User: How can a nanobody grip a largely helical surface where greasy side chains lie among acidic and basic ones? The target is a phage integrase central domain-containing protein from Moraxella caprae.

Target sequence: MDPLENRDAQKQNELIKRANTLNHFIDEWQTIQHAKNLAPDTYRKQNDNTARIRKSLGHLQITDISPATIIEFVNDIQKTRIYKGIEVKGVLKSILQIAVSRRIINHNPASDLTGTYT

Starting nanobody: QVQLQESGGGLVQAGGSLRLSCTASGRIYGIFVFGWFRQAPGKEREFVATVFWRIPDTDYADSVKGRFTISRDNAKNTVYLQMNSLKPEDTAVYYCAAFEYAPGGSRKPTLYWGQGTQVTVSS

A model of the two together, with the target as the first chain:
């Protein structure tokens, strides 16, 4: 293996890892939302919801996010704020749908959850 | 499935500027990054610059930071490389590249390459 070809592979791997984090899809989702010219209060709520997702799950590779991961995350929020957990789950589902549309995953892991309030 | 066409290369004197363009056609839905790579005679191809197609995130090789700027025009399916303060060591064939998501996300992405455009910087 030519050492210089290894440098191209390293850049490719770096791009793949960044492109496949939940943070990447949160960023893409936010770009879409900003194009909608929504009310300021709506953006404030969206920013709070995405900040919660980033803090807990943002670093994960999209393919490592299972229904169990999402249930645990949402249940933790719902210990004190049932409605906020419902909002965050909905936003997370929308973000993950982008990864489905890009064929990174075949099924949305936020679909058909049990054990969270609806 | 994705075709890339570069343009804008040529001969320029040291200290000069050129702007390269790369227009993408075909099934670009799955492309997440466009980039520029270059290959000088007798050397391996090296990374120059990348831009994510749907978010404003760019990266540059250290050798070109501050001199080169990558940008995109999503409406025209075009990426640009503005090259300023050119040096003889920038002489190379410049290739446009596009990175397509692999199904499942863990596999190496599919890369599409243009045919290249020659940039020659004379002293």
């Amino acid at each position: 293996m030519d050492p210089l070809e290894n440098r191209d592979a390293q850049k490719q791997n770096e791009l793949i890892k960044r492109a496949n984090t939940l943070n990447h899809f949160i960023d893409e989702w936010q770009t879409i939302q900003h194009a909608k010219n929504l009310a300021p209060d709506t953006y404030r709520k969206q920013n709070d919801n995405t900040a919660r997702i980033r803090k807990s799950l943002g670093h994960l590779q999209i393919t490592d996010i299972s229904p169990a991961t999402i249930i645990e995350f949402v249940n933790d929020i719902q210990k004190t704020r049932i409605y906020k957990g419902i909002e965050v789950k909905g936003v997370l589902k929308s973000i993950l749908q982008i990864a489905v549309s890009r064929r990174i995953i075949n099924h949305n892991p936020a679909s058909d959850l049990t054990g969270t309030y609806t | 499935q994705v075709q890339l066409q570069e343009s804008g290369g040529g001969l320029v004197q040291a200290g000069g500027s050129l702007r390269l363009s790369c227009t993408a056609s075909g099934r670009i839905y799955g492309i997440f990054v466009f980039g520029w790579f270059r290959q000088a005679p007798g050397k391996e191809r090296e990374f120059v610059a990348t831009v994510f197609w749907r978010i404003p995130d760019t990266d540059y090789a250290d050798s070109v930071k501050g001199r080169f700027t990558i940008s995109r025009d999503n409406a025209k399916n075009t990426v640009y490389l503005q090259m300023n303060s050119l040096k003889p060591e920038d002489t190379a064939v410049y290739y446009c590249a596009a990175f397509e998501y692999a199904p499942g996300g863990s596999r190496k992405p599919t890369l599409y390459w243009g045919q290249g455009t020659q940039v020659t910087v004379s002293s």

Expert: It has to cover nonpolar patches while accommodating the charges around them. All structures and binding changes here come from computational prediction rather than measurement. Replaced residues are always the binder's, and the partners they touch are the target's. Each round is compared with the parent sequence, the best design so far.

User: Gly30 has no steady partner, and Arg54 lies against Glu28 and Arg102. How does Gly30Ser+Arg54Tyr compare with the start?

Expert: It is predicted to outperform it by far, and becomes the parent sequence. Tyr54 keeps both partners, Ser30 grazes Arg102, and a shifted pose brings binder Tyr29 against Arg103 and binder Tyr101 against Ala19. Removing a positive charge beside Arg102 while preserving packing probably helps, though neither replacement is tested alone.

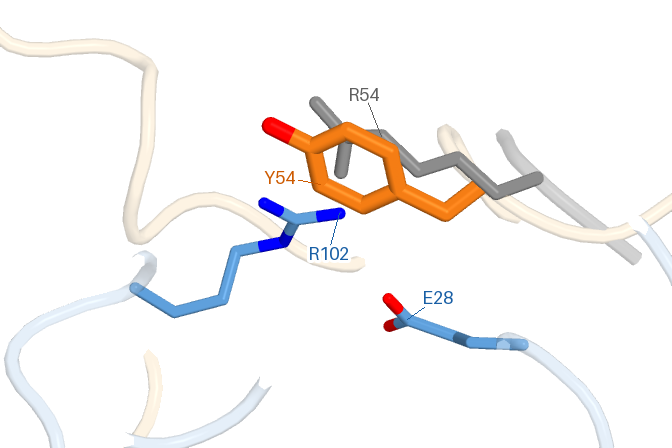
Arg54Tyr beside target Glu28 and Arg102, with the old side chain gray, the new one orange and target residues blue. Dashes in these pictures mark polar contacts in a single prediction; the description keeps to bonds found in a majority of the models.

User: Tyr29 touches and hydrogen-bonds to Arg103, while Tyr101 rests on Ala19 and Ile104. How does Tyr29Leu+Tyr101Gly change affinity?

Expert: It probably lowers it sharply, with no reliable binding arrangement predicted. Leucine's side chain cannot hydrogen-bond and glycine offers none to pack, so two anchors may be lost together.

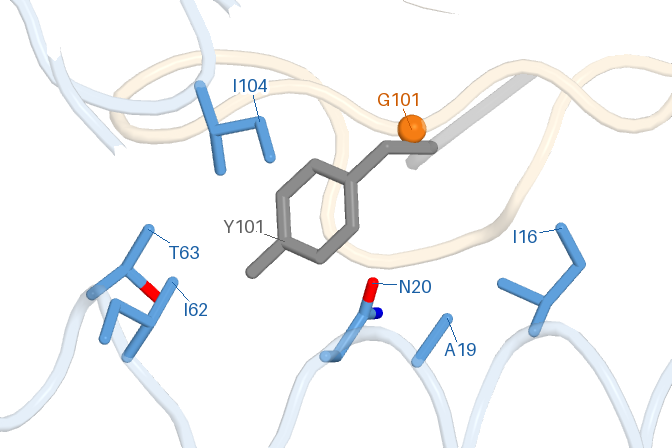
Tyr101Gly overlaid on the parent pose, near target Ala19 and Ile104.

User: Phe32 touches Ala19, Tyr54 meets Glu28 and Arg102, Tyr101 covers Ala19 and Ile104, and Ala102 grazes Ile16 and Asn20. Would Phe32Tyr+Tyr54His+Tyr101Phe+Ala102Tyr bind more strongly or weakly?

Expert: Much more weakly, by prediction, and its placement is uncertain. The ring swaps look conservative, but changed hydroxyls or added bulk at 102 could spoil the fit.

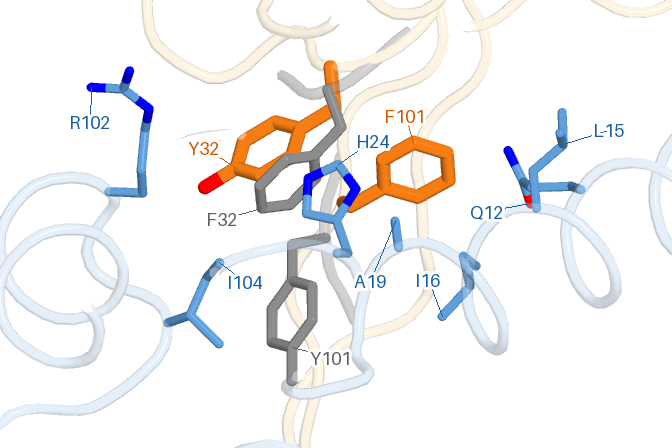
Tyr101Phe and Phe32Tyr near target Leu15, Ala19 and Ile104.

User: Phe52 contacts Leu15, Arg18 and His24; Ile55 contacts Asp27 and Glu28; Asp59 pairs with Lys11; and Tyr101 covers Ala19 and Ile104. How does Phe52Val+Ile55Met+Asp59Tyr+Tyr101Asp compare with the parent sequence?

Expert: Its predicted affinity falls far short, and no convincing complex emerges. Plausible costs include a broken salt bridge, less packing at 52 and a charge facing nonpolar residues.

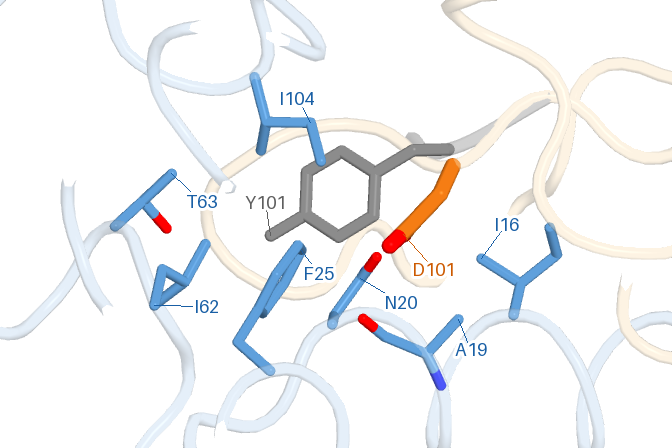
Tyr101Asp overlaid on the parent pose, near target Ala19, Phe25 and Ile104.

User: Tyr54 meets Glu28 and Arg102, Asp57 pairs with Arg18, Tyr101 covers Ala19 and Ile104, and Leu111 touches Gln12. What does Tyr54Ser+Asp57Glu+Tyr101Glu+Leu111Ala do to affinity?

Expert: It is expected to lower it. The binder docks differently: Ser54 hydrogen-bonds to the target's Ser101 backbone, Glu57 to Gln97, and Glu101 forms a salt bridge with Arg102, while Ala111 has no lasting contact. These polar links apparently do not repay the lost packing and Arg18 pairing.

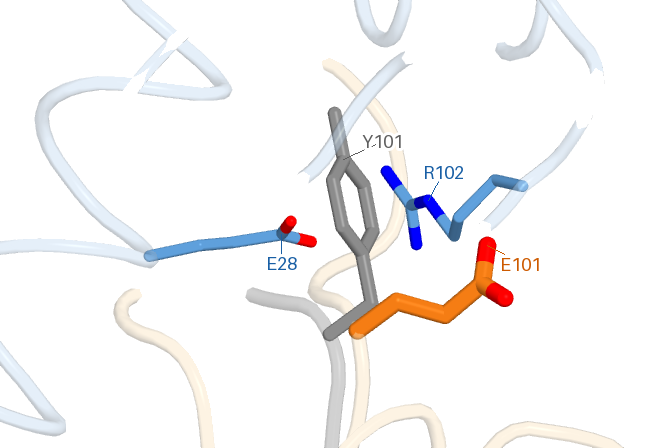
Tyr101Glu near target Glu28 and Arg102, with the old binder overlaid on the new pose.

User: Phe32 touches Ala19, Tyr101 covers Ala19 and Ile104, Pro109 meets Ile16, and Leu111 meets Gln12. Is Phe32Trp+Tyr101Lys+Pro109Ile+Leu111Ile a stronger or weaker binder?

Expert: Far weaker in the prediction, with no dependable docking. Tryptophan may crowd the helix, lysine brings charge to a greasy patch, and losing proline may loosen the loop.

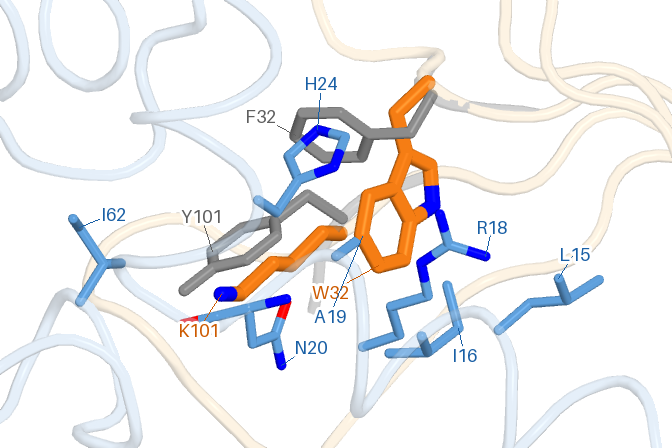
Tyr101Lys and Phe32Trp overlaid on the parent pose, near target Leu15, Ile16 and Ala19.

User: Phe32 sits on Ala19, and Phe52 on Leu15, Arg18 and His24. How does Phe32Leu+Phe52Leu measure up?

Expert: It falls far short in computed affinity and cannot be placed reliably. Leucine is still hydrophobic, which suggests that at least one position needs the size or flat face of a ring.

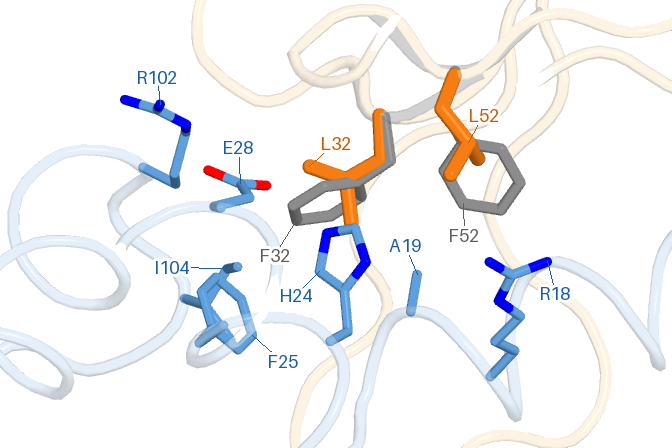
Phe32Leu and Phe52Leu overlaid on the parent pose, near target Arg18, Ala19 and His24.

User: Ala102 only brushes Ile16 and Asn20, and Gly104 brushes Thr63. How does Ala102Leu+Gly104Tyr change affinity?

Expert: It is predicted to raise it, and both replacements carry forward. Leu102 nestles against Ile16 and hydrogen-bonds through its backbone to Asn20, while Tyr104 lies on Ile105. The larger side chains probably cover nonpolar surface that this loop, CDR3, previously left unused, though their separate shares are unknown.

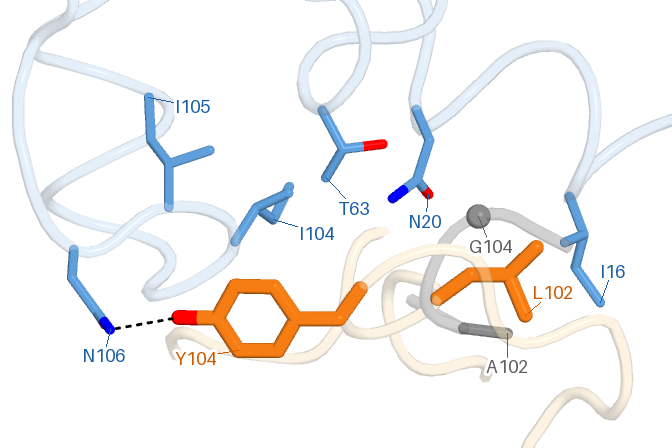
Gly104Tyr and Ala102Leu near target Ile16, Asn20 and Ile105, with the old binder overlaid on the new pose.

User: Tyr29 now contacts Arg102 and Arg103, Tyr54 meets Glu28 and Arg102, Asp57 pairs with Arg18, and Tyr104 covers Ile105. Would Tyr29Asn+Tyr54Leu+Asp57Gly+Tyr104Glu be stronger or weaker?

Expert: Much weaker, as modelled, with no trustworthy pose. Stripping three rings and a salt bridge probably removes support across the interface.

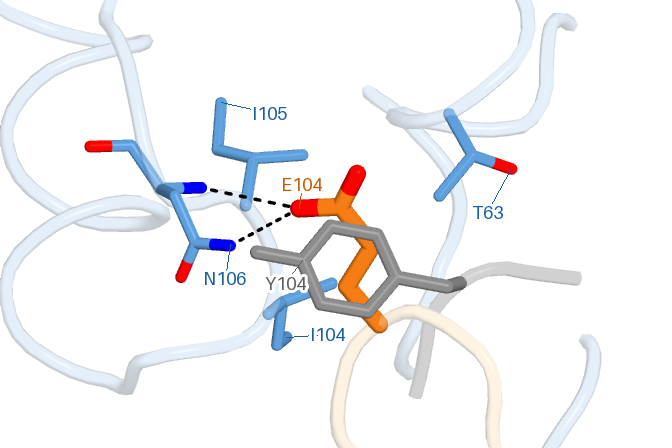
Tyr104Glu near target Thr63, Ile105 and Asn106.

User: Phe52 lies against Leu15, His24 and Arg18, which also pairs with binder Asp57. How does Phe52Thr+Asp57Tyr compare with the parent sequence?

Expert: Predicted binding falls far below it, and the docking is unresolved. Threonine covers less surface and tyrosine lacks the negative charge, so target Arg18 may lose both partners.

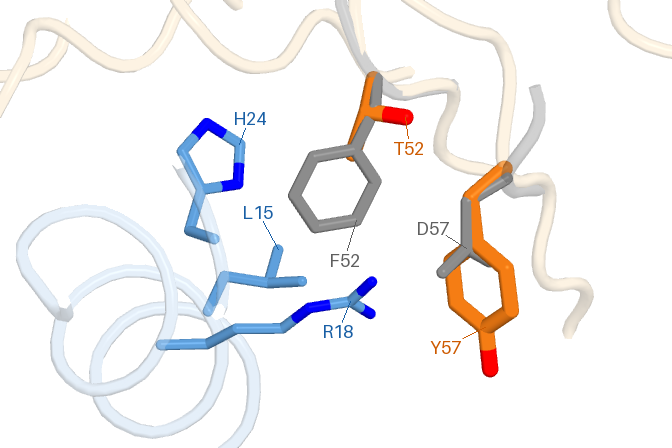
Phe52Thr and Asp57Tyr overlaid on the parent pose, near target Leu15, Arg18 and His24.

User: Tyr101 now touches Ala19, Phe25, Arg102 and Ile104, and hydrogen-bonds to His24 and Glu28. Tyr29 meets Arg102 and Arg103; Phe32 spans Leu15, Ile16 and Ala19; and Phe52 meets Leu15, Arg18 and His24. How does Tyr29Arg+Phe32Asn+Phe52Met+Tyr101Ala affect affinity?

Expert: A steep drop is predicted, without a credible bound arrangement. Much of the aromatic packing presumably disappears, and binder Arg29 could repel the target's arginines.

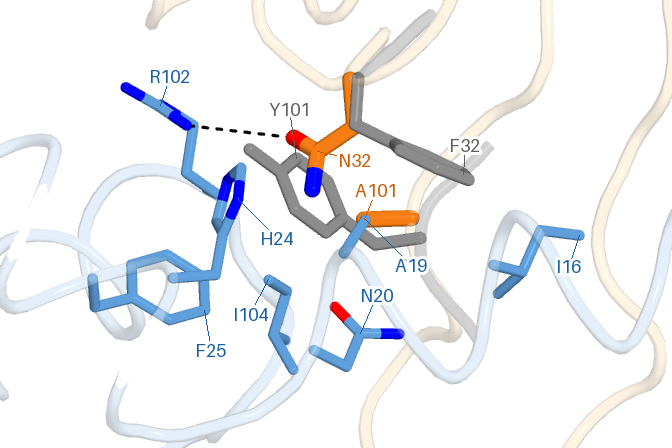
Tyr101Ala and Phe32Asn near target Ile16, Ala19, Phe25 and Ile104.

User: Tyr54 and Tyr101 both contact Glu28 and Arg102, with Tyr101 also filling the space by Ala19, Phe25 and Ile104. Would Tyr54Arg+Tyr101Arg strengthen or weaken binding?

Expert: Weaken it, according to the prediction. Arg54 keeps the old partners, and Arg101 touches Ile104 and hydrogen-bonds to Asn20 and the Ala19 backbone. Both, however, sit close to target Arg102, making repulsion a likely cost. Binder Tyr29 also loses its hold on Arg103.

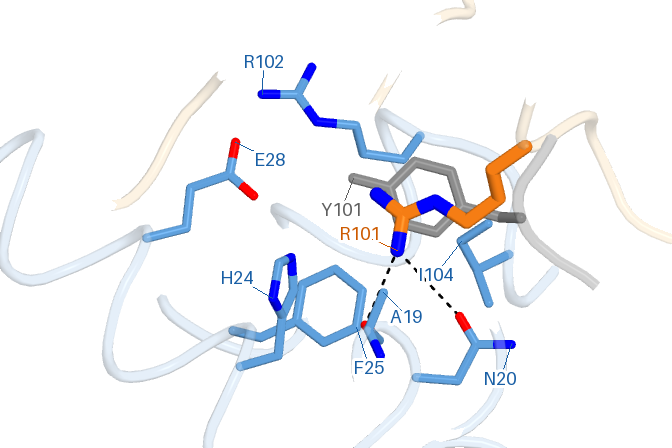
Tyr101Arg near target Ala19, Asn20, Arg102 and Ile104.

User: Asp57 pairs with Arg18 and Phe99 rests on Gln12, while Arg107 and Thr110 have no steady partners. How does Asp57Glu+Phe99Gln+Arg107Lys+Thr110Ser compare?

Expert: It outperforms the parent sequence in predicted affinity and takes its place. Glu57 keeps the salt bridge, and Gln99 hydrogen-bonds to Gln12 while touching it and Ile16. Binder Leu111 and Trp113 reach Leu4. On the other hand, binder Glu44 approaches the like-charged Glu5, and some links lapse, including binder Arg45's salt bridge to Asp8 and Tyr29's hydrogen bond. Matching amide to amide may help, but no replacement is isolated.

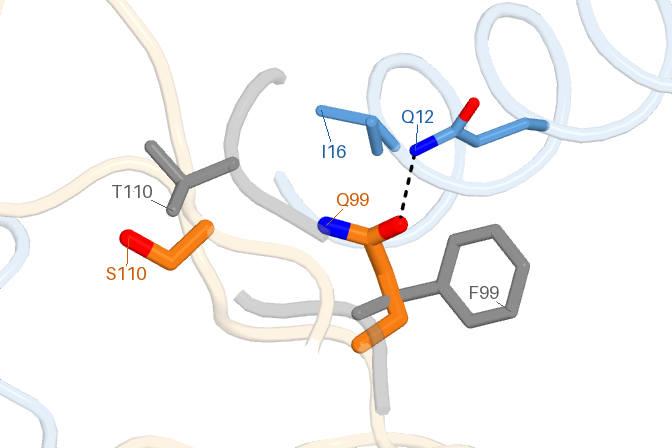
Phe99Gln and Thr110Ser, shown with target Gln12 and Ile16.

User: Ile55 lies against Asp27 and Glu28, and Gln99 engages Gln12 and Ile16. How does Ile55Val+Gln99Phe change affinity?

Expert: It is predicted to lower it greatly. Val55 keeps both partners and adds His24. Phe99 touches Gln12 and Leu15 without the hydrogen bond, and binder Trp113 leaves Leu4, although binder Arg45 regains Asp8. This fits a preference for glutamine at 99, but valine may contribute, and the contacts hardly explain so large a drop.

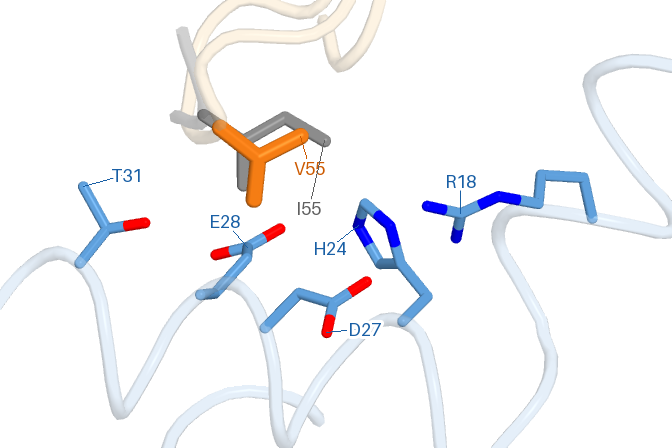
Ile55Val near target His24, Asp27 and Glu28.

User: Ile55 contacts Asp27 and Glu28, whereas Tyr112 has no consistent partner. Would Ile55Arg+Tyr112Trp be stronger or weaker?

Expert: Far weaker by prediction, with no well-defined pose. Arginine might seem suited to two acidic neighbors, but perhaps isoleucine's shape matters more, or tryptophan disturbs CDR3.

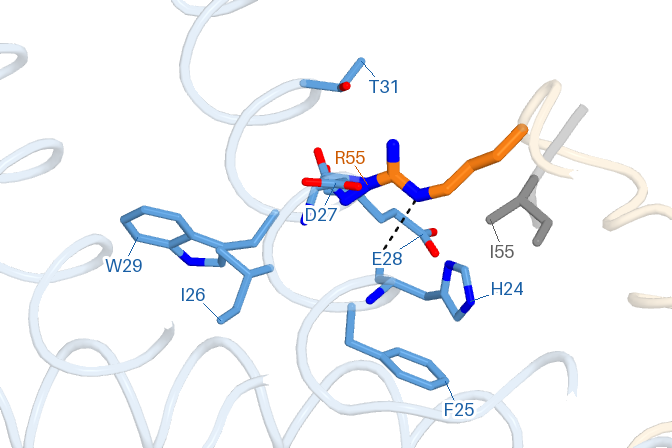
Ile55Arg near target Asp27, Glu28 and Thr31.

User: Which design comes out best, and what does this target want?

Expert: The best carries Gly30Ser+Arg54Tyr+Asp57Glu+Phe99Gln+Ala102Leu+Gly104Tyr+Arg107Lys+Thr110Ser. It has a confidently modelled interface and is predicted to bind far better than the start.

Its sequence: QVQLQESGGGLVQAGGSLRLSCTASGRIYSIFVFGWFRQAPGKEREFVATVFWYIPETDYADSVKGRFTISRDNAKNTVYLQMNSLKPEDTAVYYCAAQEYLPYGSKKPSLYWGQGTQVTVSS

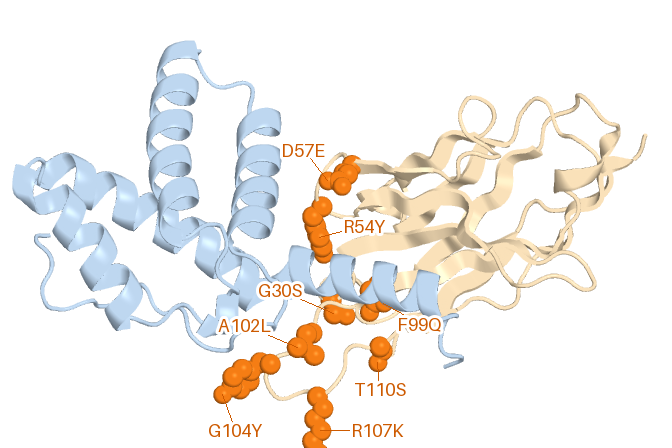
The whole final complex, with the target pale blue, the binder pale orange and side chains that differ from the start as orange spheres.

The predictions favor an aromatic core: binder Phe32 and Phe52 over the target surface from Leu15 to His24, and Tyr101 packed among Ala19, Phe25 and Ile104 while hydrogen-bonding to His24 and Glu28. Around that core, they favor tyrosines at binder positions 29, 54 and 104, against target Arg103, Arg102 and Ile105 respectively, and isoleucine at 55. Binder Pro109 adds nonpolar cover on Ile16, as Leu111 and Trp113 do on Leu4. The favored polar partners are acids at 57 and 59 for target Arg18 and Lys11, and glutamine at 99 for Gln12.

They disfavor shrinking the core rings, placing charge at 101, bringing positive side chains near target Arg102, and giving up those two acids. Since every round combines replacements, these preferences are inferred from groups of changes.